The target is a type II toxin-antitoxin system ParD family antitoxin from Cyanobacteriota.

Target sequence: MNITLKPEQEKIVQTLLASGKFKNVDEVIQAALHLLEEDDREYQQWMIETRAKVEEGIASLERGEGIDGETFVNQLLTKFKQAREAQQ

Starting binder: SPLSREERRERLLDFLEELAKAAGEFRSPPLAEEIEELIAFAIQGEGAERVAERRGRALVEVLKELAEERPDDEQLQELAEEFEAALRRYEAQ

The predicted pose of the binder on its target:
Amino acid sequence: MNITLKPEQEKIVQTLLASGKFKNVDEVIQAALHLLEEDDREYQQWMIETRAKVEEGIASLERGEGIDGETFVNQLLTKFKQAREAQQ
Amino acid sequence: SPLSREERRERLLDFLEELAKAAGEFRSPPLAEEIEELIAFAIQGEGAERVAERRGRALVEVLKELAEERPDDEQLQELAEEFEAALRRYEAQ
């Protein structure tokens, strides 16, 4: 398989080479591909764990272990407001 | 059209907030806490925003899959529909 980098992609590669962290373009590409593989593995593991959390939440409600929704939602809204104000 | 980083961030936070509100009304603390962590992650920087967005989309997918597996669970159907609606609003601009 052969690819031709677009100008914007070439600029990124040249910036990375100028950093001194990589010996050549091949090293840049190999590092990028490795990072993508690791990110995909982490994403798939996160999906498995998150599905389990949702399933646990469902089972908890079926056992009658639900919490006060109004209090919980208000706490979440307060945290979201704080996070957004920190952006400004 | 190119949105500024700040505009993209605000749209992402709106999307995640909608998911959290829906999850909180479903009374699932573990799910709502997961979404809270995504919001905290999203404010850390551009790379973290992309991860938070991908994970927010994945939550919608997980809820859709679980709802399909449990067609008689009306609360789960409603939650999945709310998550899908939030995603549609996010993708509409």
């Amino acid at each position: 398989m052969n690819i031709t980098l677009k100008p914007e992609q070439e600029k990124i590669v040249q910036t990375l080479l100028a950093s001194g962290k990589f010996k050549n373009v091949d090293e840049v590409i190999q590092a990028a591909l490795h990072l993508l593989e690791e990110d995909d593995r982490e994403y798939q593991q996160w999906m498995i764990e998150t599905r389990a959390k949702v399933e646990e939440g469902i089972a908890s409600l079926e056992r009658g272990e639900g919490i006060d929704g109004e209090t919980f939602v208000n706490q979440l809204l307060t945290k979201f407001k704080q996070a957004r104000e920190a952006q400004q | 059209s190119p949105l500024s980083r700040e505009e993209r961030r605000e749209r992402l936070l709106d999307f995640l907030e909608e998911l959290a509100k829906a999850a909180g009304e479903f009374r699932s603390p573990p799910l709502a806490e997961e979404i809270e962590e995504l919001i905290a992650f999203a404010i850390q920087g551009e790379g973290a925003e992309r991860v938070a967005e991908r994970r927010g989309r994945a939550l919608v997918e997980v809820l859709k899959e679980l709802a399909e597996e449990r067609p008689d669970d009306e609360q789960l159907q409603e939650l999945a529909e709310e998550f899908e609606a939030a995603l549609r609003r996010y993708e509409a601009q």

All structures and binding effects here are model predictions, not experimental findings.

## Round 1

Does mutating the binder from E to A at position 36 and R to S at position 55 reduce its affinity?

Yes, predicted affinity decreases, so the starting design remains the current lead. Binder E36 forms a salt bridge with target K79, and binder R55 rests against target W46. Shorter side chains would plausibly forfeit both contacts, but the variant cannot be placed reliably.

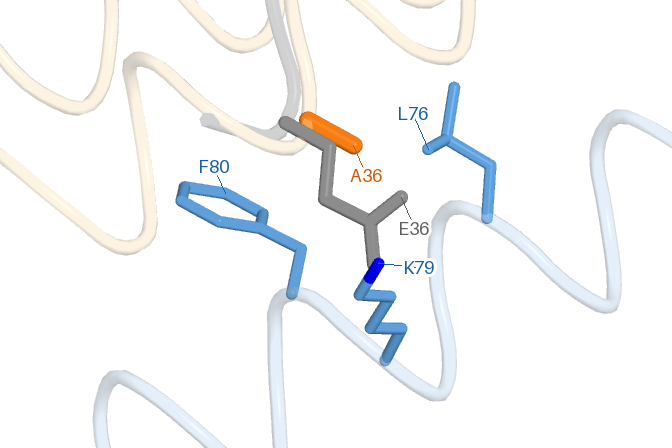
Position 36, E (old, gray) to A (new, orange), with target L76, K79 and F80 in blue. Here and below, any dashes link polar atoms that lie close in one sampled model; the discussion ignores those that don't recur across predictions.

## Round 2

Do R to K at position 27 and I to A at position 43 weaken or strengthen the grip?

Neither; the modelled grip is essentially unchanged, and neither is kept. Position 27 trades a hydrogen bond to the backbone of target I67 for packing against target G66, I67 and G69. Position 43 trades packing on target Q87 for a backbone hydrogen bond. The exchanges may balance.

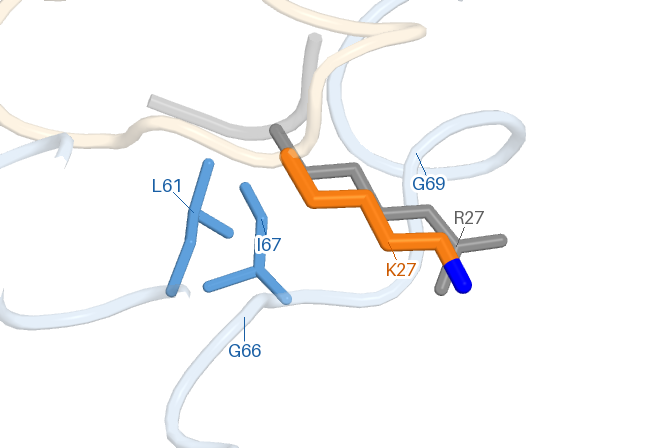
R to K at position 27, beside target L61, G66, I67 and G69.

## Round 3

If we mutate L to D at position 13 and G to Y at position 24, do we lose affinity?

No, computed affinity holds, and the current lead stays. Binder Y24 reaches target G69, E70 and V73. Binder D13 gains a salt bridge to target R84, but binder E10, D14 and E17 lose theirs, perhaps cancelling any benefit.

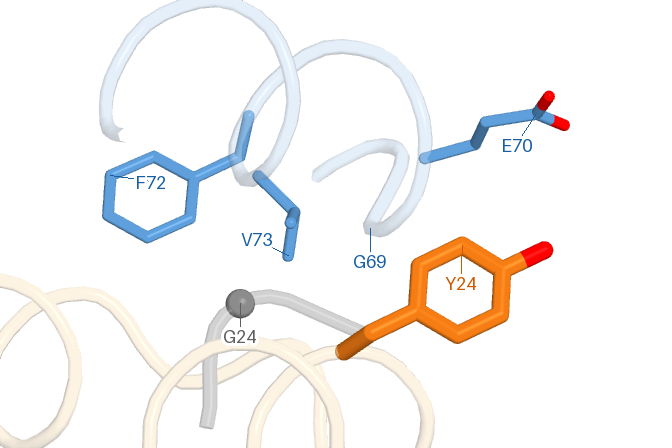
G to Y at position 24, near target G69, E70, F72 and V73.

## Round 4

Does the variant with L to I at position 13 and R to S at position 55 hold on more tightly?

Seemingly not; its predicted grip loosens, and it is dropped. Binder L13 and R55 lie against target R84 and W46 respectively, while the variant has no dependable placement. Serine 55 features in a second setback, though never alone.

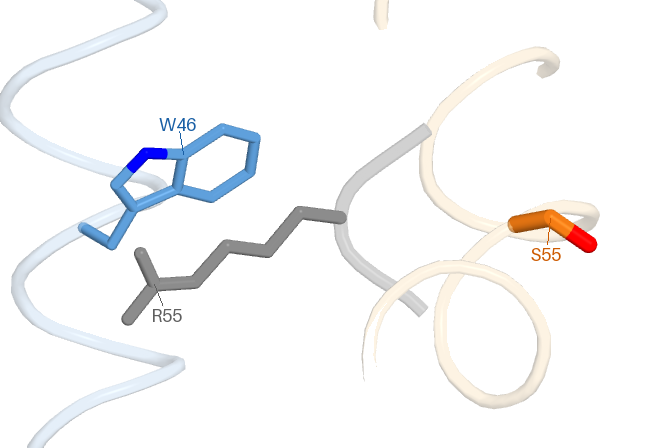
R to S at position 55, overlaid on the earlier pose beside target W46.

## Round 5

Should D to N at position 14 and E to D at position 65 go into affinity maturation?

They are optional; predicted binding is unaffected, and they are left out. Binder N14 hydrogen-bonds to target R84 in place of a salt bridge, while the shorter D65 scarcely reaches target R51. Neither original bridge appears essential.

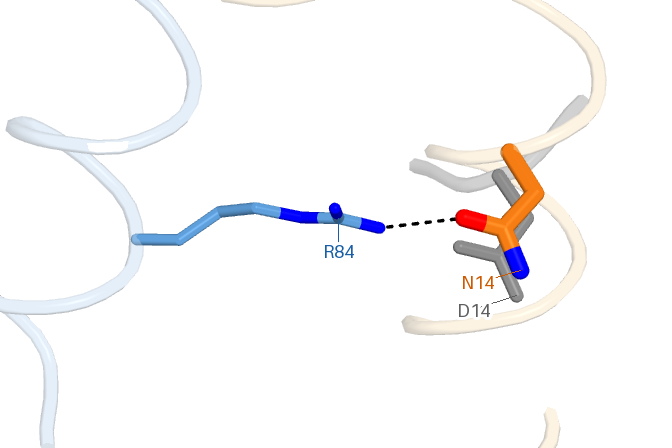
D to N at position 14, beside target R84.

## Round 6

Do E to A at position 36 and A to P at position 58 reduce affinity?

Yes, modelled affinity decreases, and both are discarded. No trustworthy complex emerges, but alanine cannot keep the bridge to target K79. Proline may also distort helix 3 where binder A58 nestles against target Y43, W46 and M47.

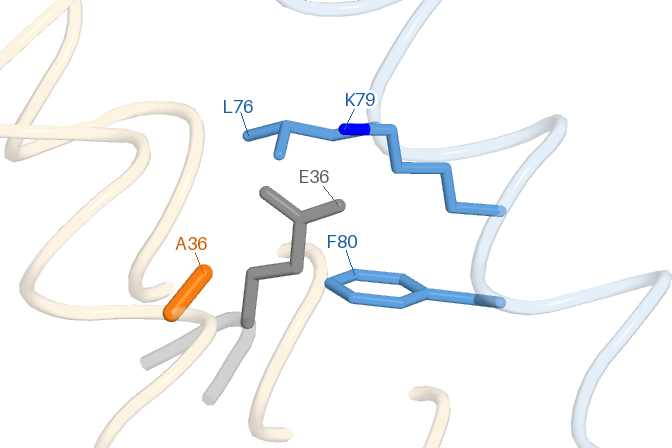
E to A at position 36, overlaid on the earlier pose with target L76, K79 and F80.

## Round 7

Do E to R at position 17 and L to P at position 76 weaken or strengthen the grip?

Neither, by prediction, so the current lead stands. Binder E17 meets target F80 and R84, whereas arginine only grazes target L77, suggesting those contacts are dispensable. Binder P76 preserves leucine's contact with target I58.

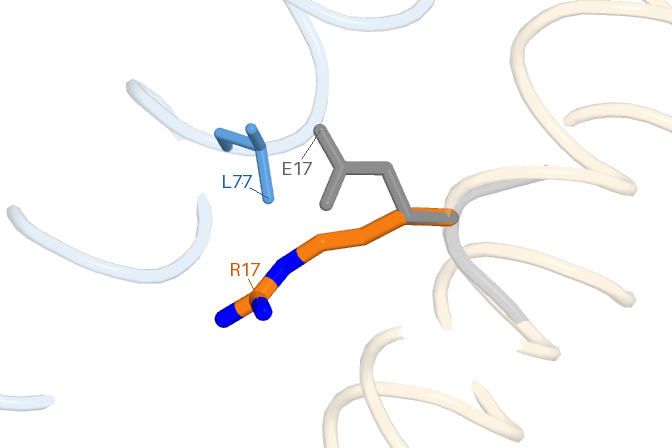
E to R at position 17 near target L77, with the old binder overlaid on the new pose.

## Round 8

If we mutate E to K at position 25, E to D at position 34, R to S at position 55 and L to F at position 59, do we lose affinity?

Yes, predicted affinity falls, and the set is dropped. Binder E34, R55 and L59 all touch target W46. Disturbing that cluster is a plausible cause, though the variant's pose is uncertain.

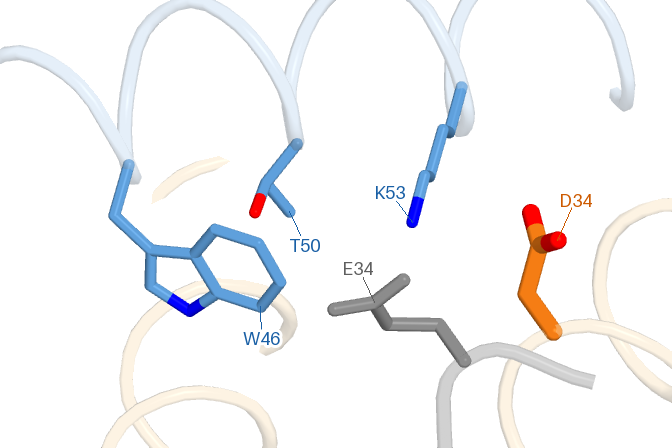
E to D at position 34, with target W46, T50 and K53.

## Round 9

Does the variant with P to A at position 29 and P to I at position 30 hold on more tightly?

Yes, in the model, and it becomes the current lead. Binder P30 hardly reaches target K53, but the larger isoleucine covers target K53, E56 and G57. Binder A29 retains target I67 while losing F72, and binder R27 gains a backbone-to-backbone hydrogen bond with target I67. Added packing or a less constrained backbone could be responsible.

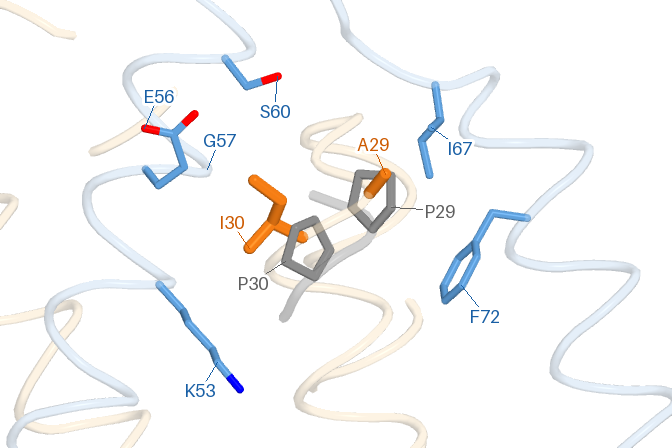
P to A at position 29 and P to I at position 30, with target K53, E56, G57, S60, I67 and F72.

## Round 10

Should L to Q at position 13, D to Q at position 14, E to Y at position 25 and F to I at position 26 go forward?

No; they are predicted to undermine binding. Binder I26 only brushes target L61, which phenylalanine packs against, and positions 10 and 14 lose their bridges to target R84. Since round 3 tolerates losing those bridges, albeit with a replacement, the missing ring may matter more.

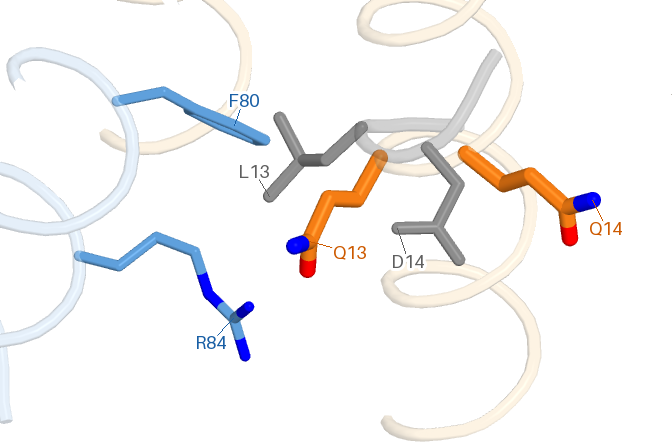
L to Q at position 13 and D to Q at position 14, near target F80 and R84.

## Round 11

Do F to Y at position 26 and A to L at position 32 reduce affinity?

No, predicted affinity increases greatly, making this the current lead. Position 26 still meets target L61, and position 32 target F72, while binder A40 and I43 gain contact with target F80. Leucine may fill the space beside target F72 better than alanine, but the two mutations' effects cannot be separated.

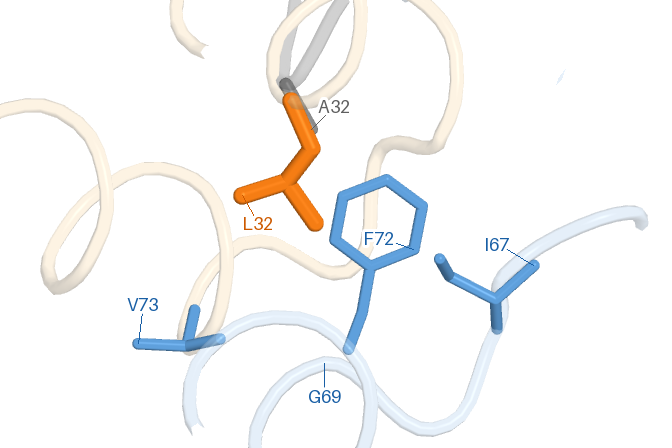
A to L at position 32, with target I67, G69, F72 and V73.

## Round 12

Do L to F at position 13, Y to Q at position 26, I to V at position 39 and A to R at position 40 weaken or strengthen the grip?

They weaken the computed grip and are dropped. Binder Q26 largely releases target L61, and binder R40 loses alanine's contact with target F80. Binder F13 and V39 both touch that phenylalanine, apparently without making up the loss.

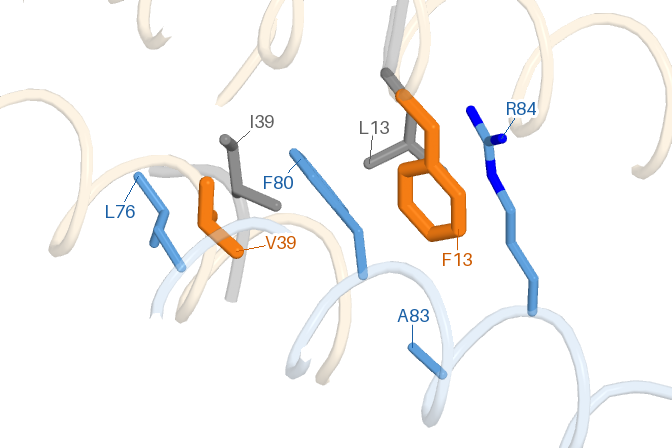
L to F at position 13 and I to V at position 39, with target L76, F80, A83 and R84.

## Round 13

If we mutate L to A at position 32, L to D at position 38, I to A at position 43 and G to A at position 56, do we lose affinity?

Yes, modelled affinity falls, so none is kept. Binder A32 offers target F72 less hydrophobic surface, and position 43 loses target F80 and R84. Positions 38 and 56 make no lasting target contact, so any effect there is probably indirect.

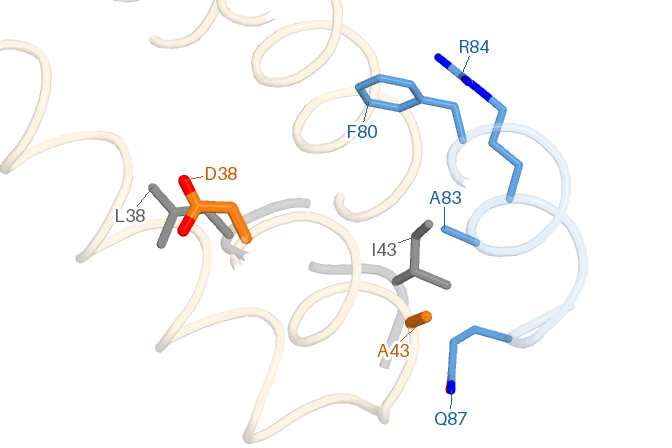
I to A at position 43 and L to D at position 38, with target F80, A83, R84 and Q87.

## Round 14

Does the variant with E to W at position 17 and Q to S at position 75 hold on more tightly?

Seemingly not; its predicted grip stays similar, and the current lead remains. Glutamate 17 touches target L77, while tryptophan spans target L76, L77 and F80. Binder S75 stays off the target. Lost packing against target R84 and F72 elsewhere may offset the wider coverage.

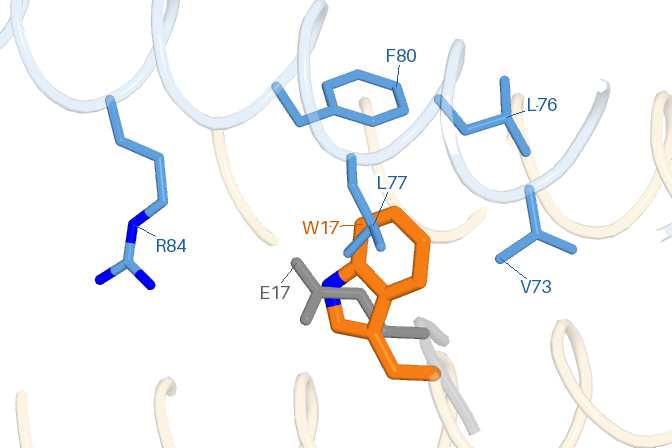
E to W at position 17, with target V73, L76, L77, F80 and R84.

## Round 15

Should E to W at position 17, L to F at position 38, I to N at position 43 and F to H at position 83 go forward?

Yes; they boost predicted binding and join the current lead. Binder W17 covers the same hydrophobic patch, N43 only skims target F80, and binder F38 and H83 lack steady target contacts. Binder V51 and R54 newly meet target W46. Given round 14, tryptophan alone seems an unlikely explanation; subtle repacking may contribute.

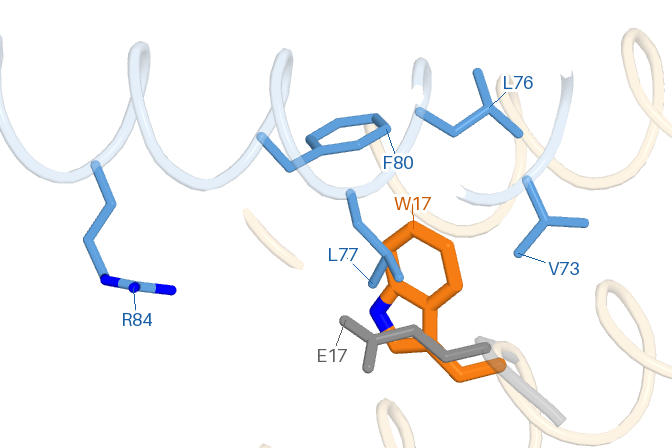
E to W at position 17, beside target V73, L76, L77, F80 and R84.

## Round 16

Do Y to F at position 26 and V to K at position 62 reduce affinity?

Yes, predicted affinity drops sharply, and both are rejected. Binder F26 retains target L61. Binder V62 sits among target M47, T50, R51 and V54; lysine loses the last of these and brings positive charge beside target R51. That looks unfavorable, though losing tyrosine's hydroxyl may also count.

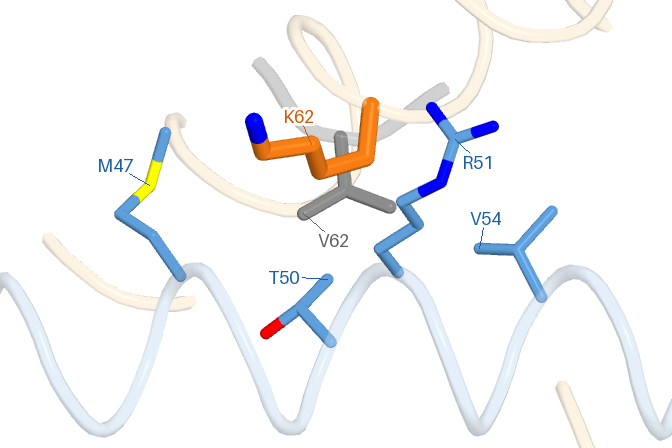
V to K at position 62, among target M47, T50, R51 and V54.

## Round 17

Do A to E at position 29, L to A at position 32, V to R at position 51 and R to H at position 70 weaken or strengthen the grip?

They greatly weaken the modelled grip, leave no reliable pose and are discarded. Charges replace nonpolar side chains facing target I67 and W46, the partner of target F72 shrinks, and the arginine bridging to target E62 disappears. Any of these could contribute.

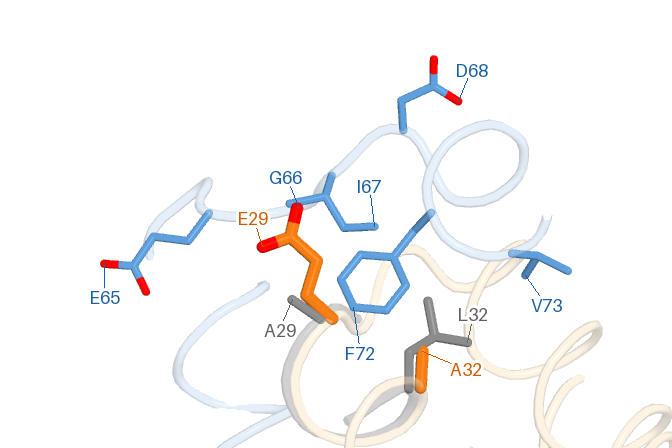
L to A at position 32 and A to E at position 29, overlaid on the earlier pose near target I67, D68 and F72.

## Round 18

If we mutate R to K at position 57 and L to K at position 76, do we lose affinity?

Yes, computed affinity falls steeply, and the current lead stands. The variant's placement is unresolved. Binder R57 merely grazes target Y43, whereas binder L76 leans on target I58. Proline is tolerated there in round 7, so lysine's charge may be the problem.

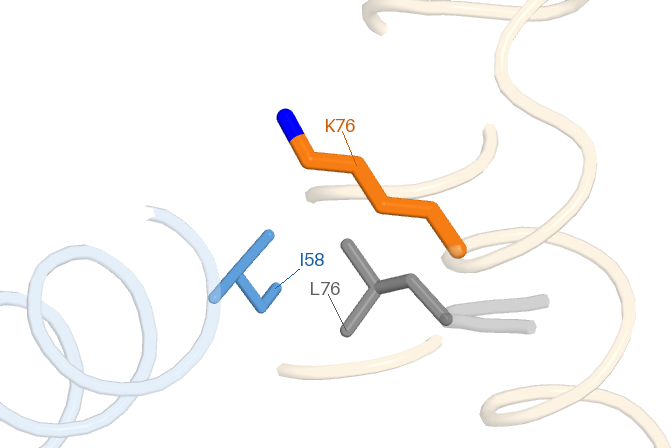
L to K at position 76, beside target I58.

## What the target wants

The best design combines the mutations of rounds 9, 11 and 15, and is predicted to bind far better than the start.

Final binder: SPLSREERRERLLDFLWELAKAAGEYRSAILLEEIEEFIAFANQGEGAERVAERRGRALVEVLKELAEERPDDEQLQELAEEHEAALRRYEAQ

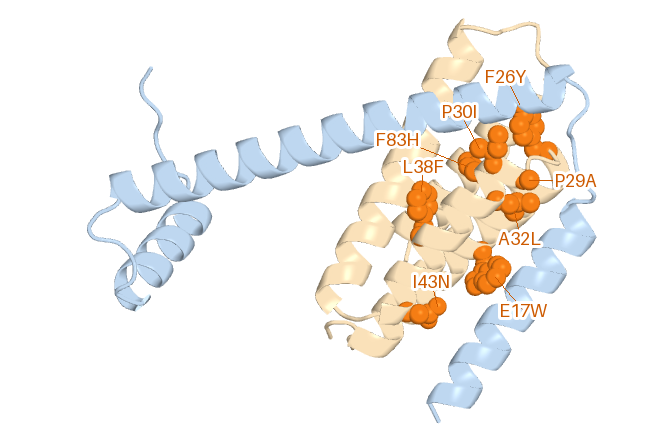
The final complex, with the target pale blue, the binder pale orange and mutated side chains as orange spheres.

The predictions favor hydrophobic coverage along the target's helices: binder Y26 against target L61, I30 against target K53 and G57, L32 against target F72, V62 against target M47 and V54, and W17, I39 and A40 around target F80. Binder R27 pairs with the backbone of target I67, while binder E36 and R70 complement target K79 and E62. Salt bridges to target R84 appear more expendable.

Because mutations come in groups, individual preferences remain inferences. Still, the predictions favor keeping an aromatic ring at binder position 26 and long side chains at 32, 36 and 55, preserving the packing around target W46, and avoiding proline at binder position 58 or charges at 29, 40, 51, 62 and 76.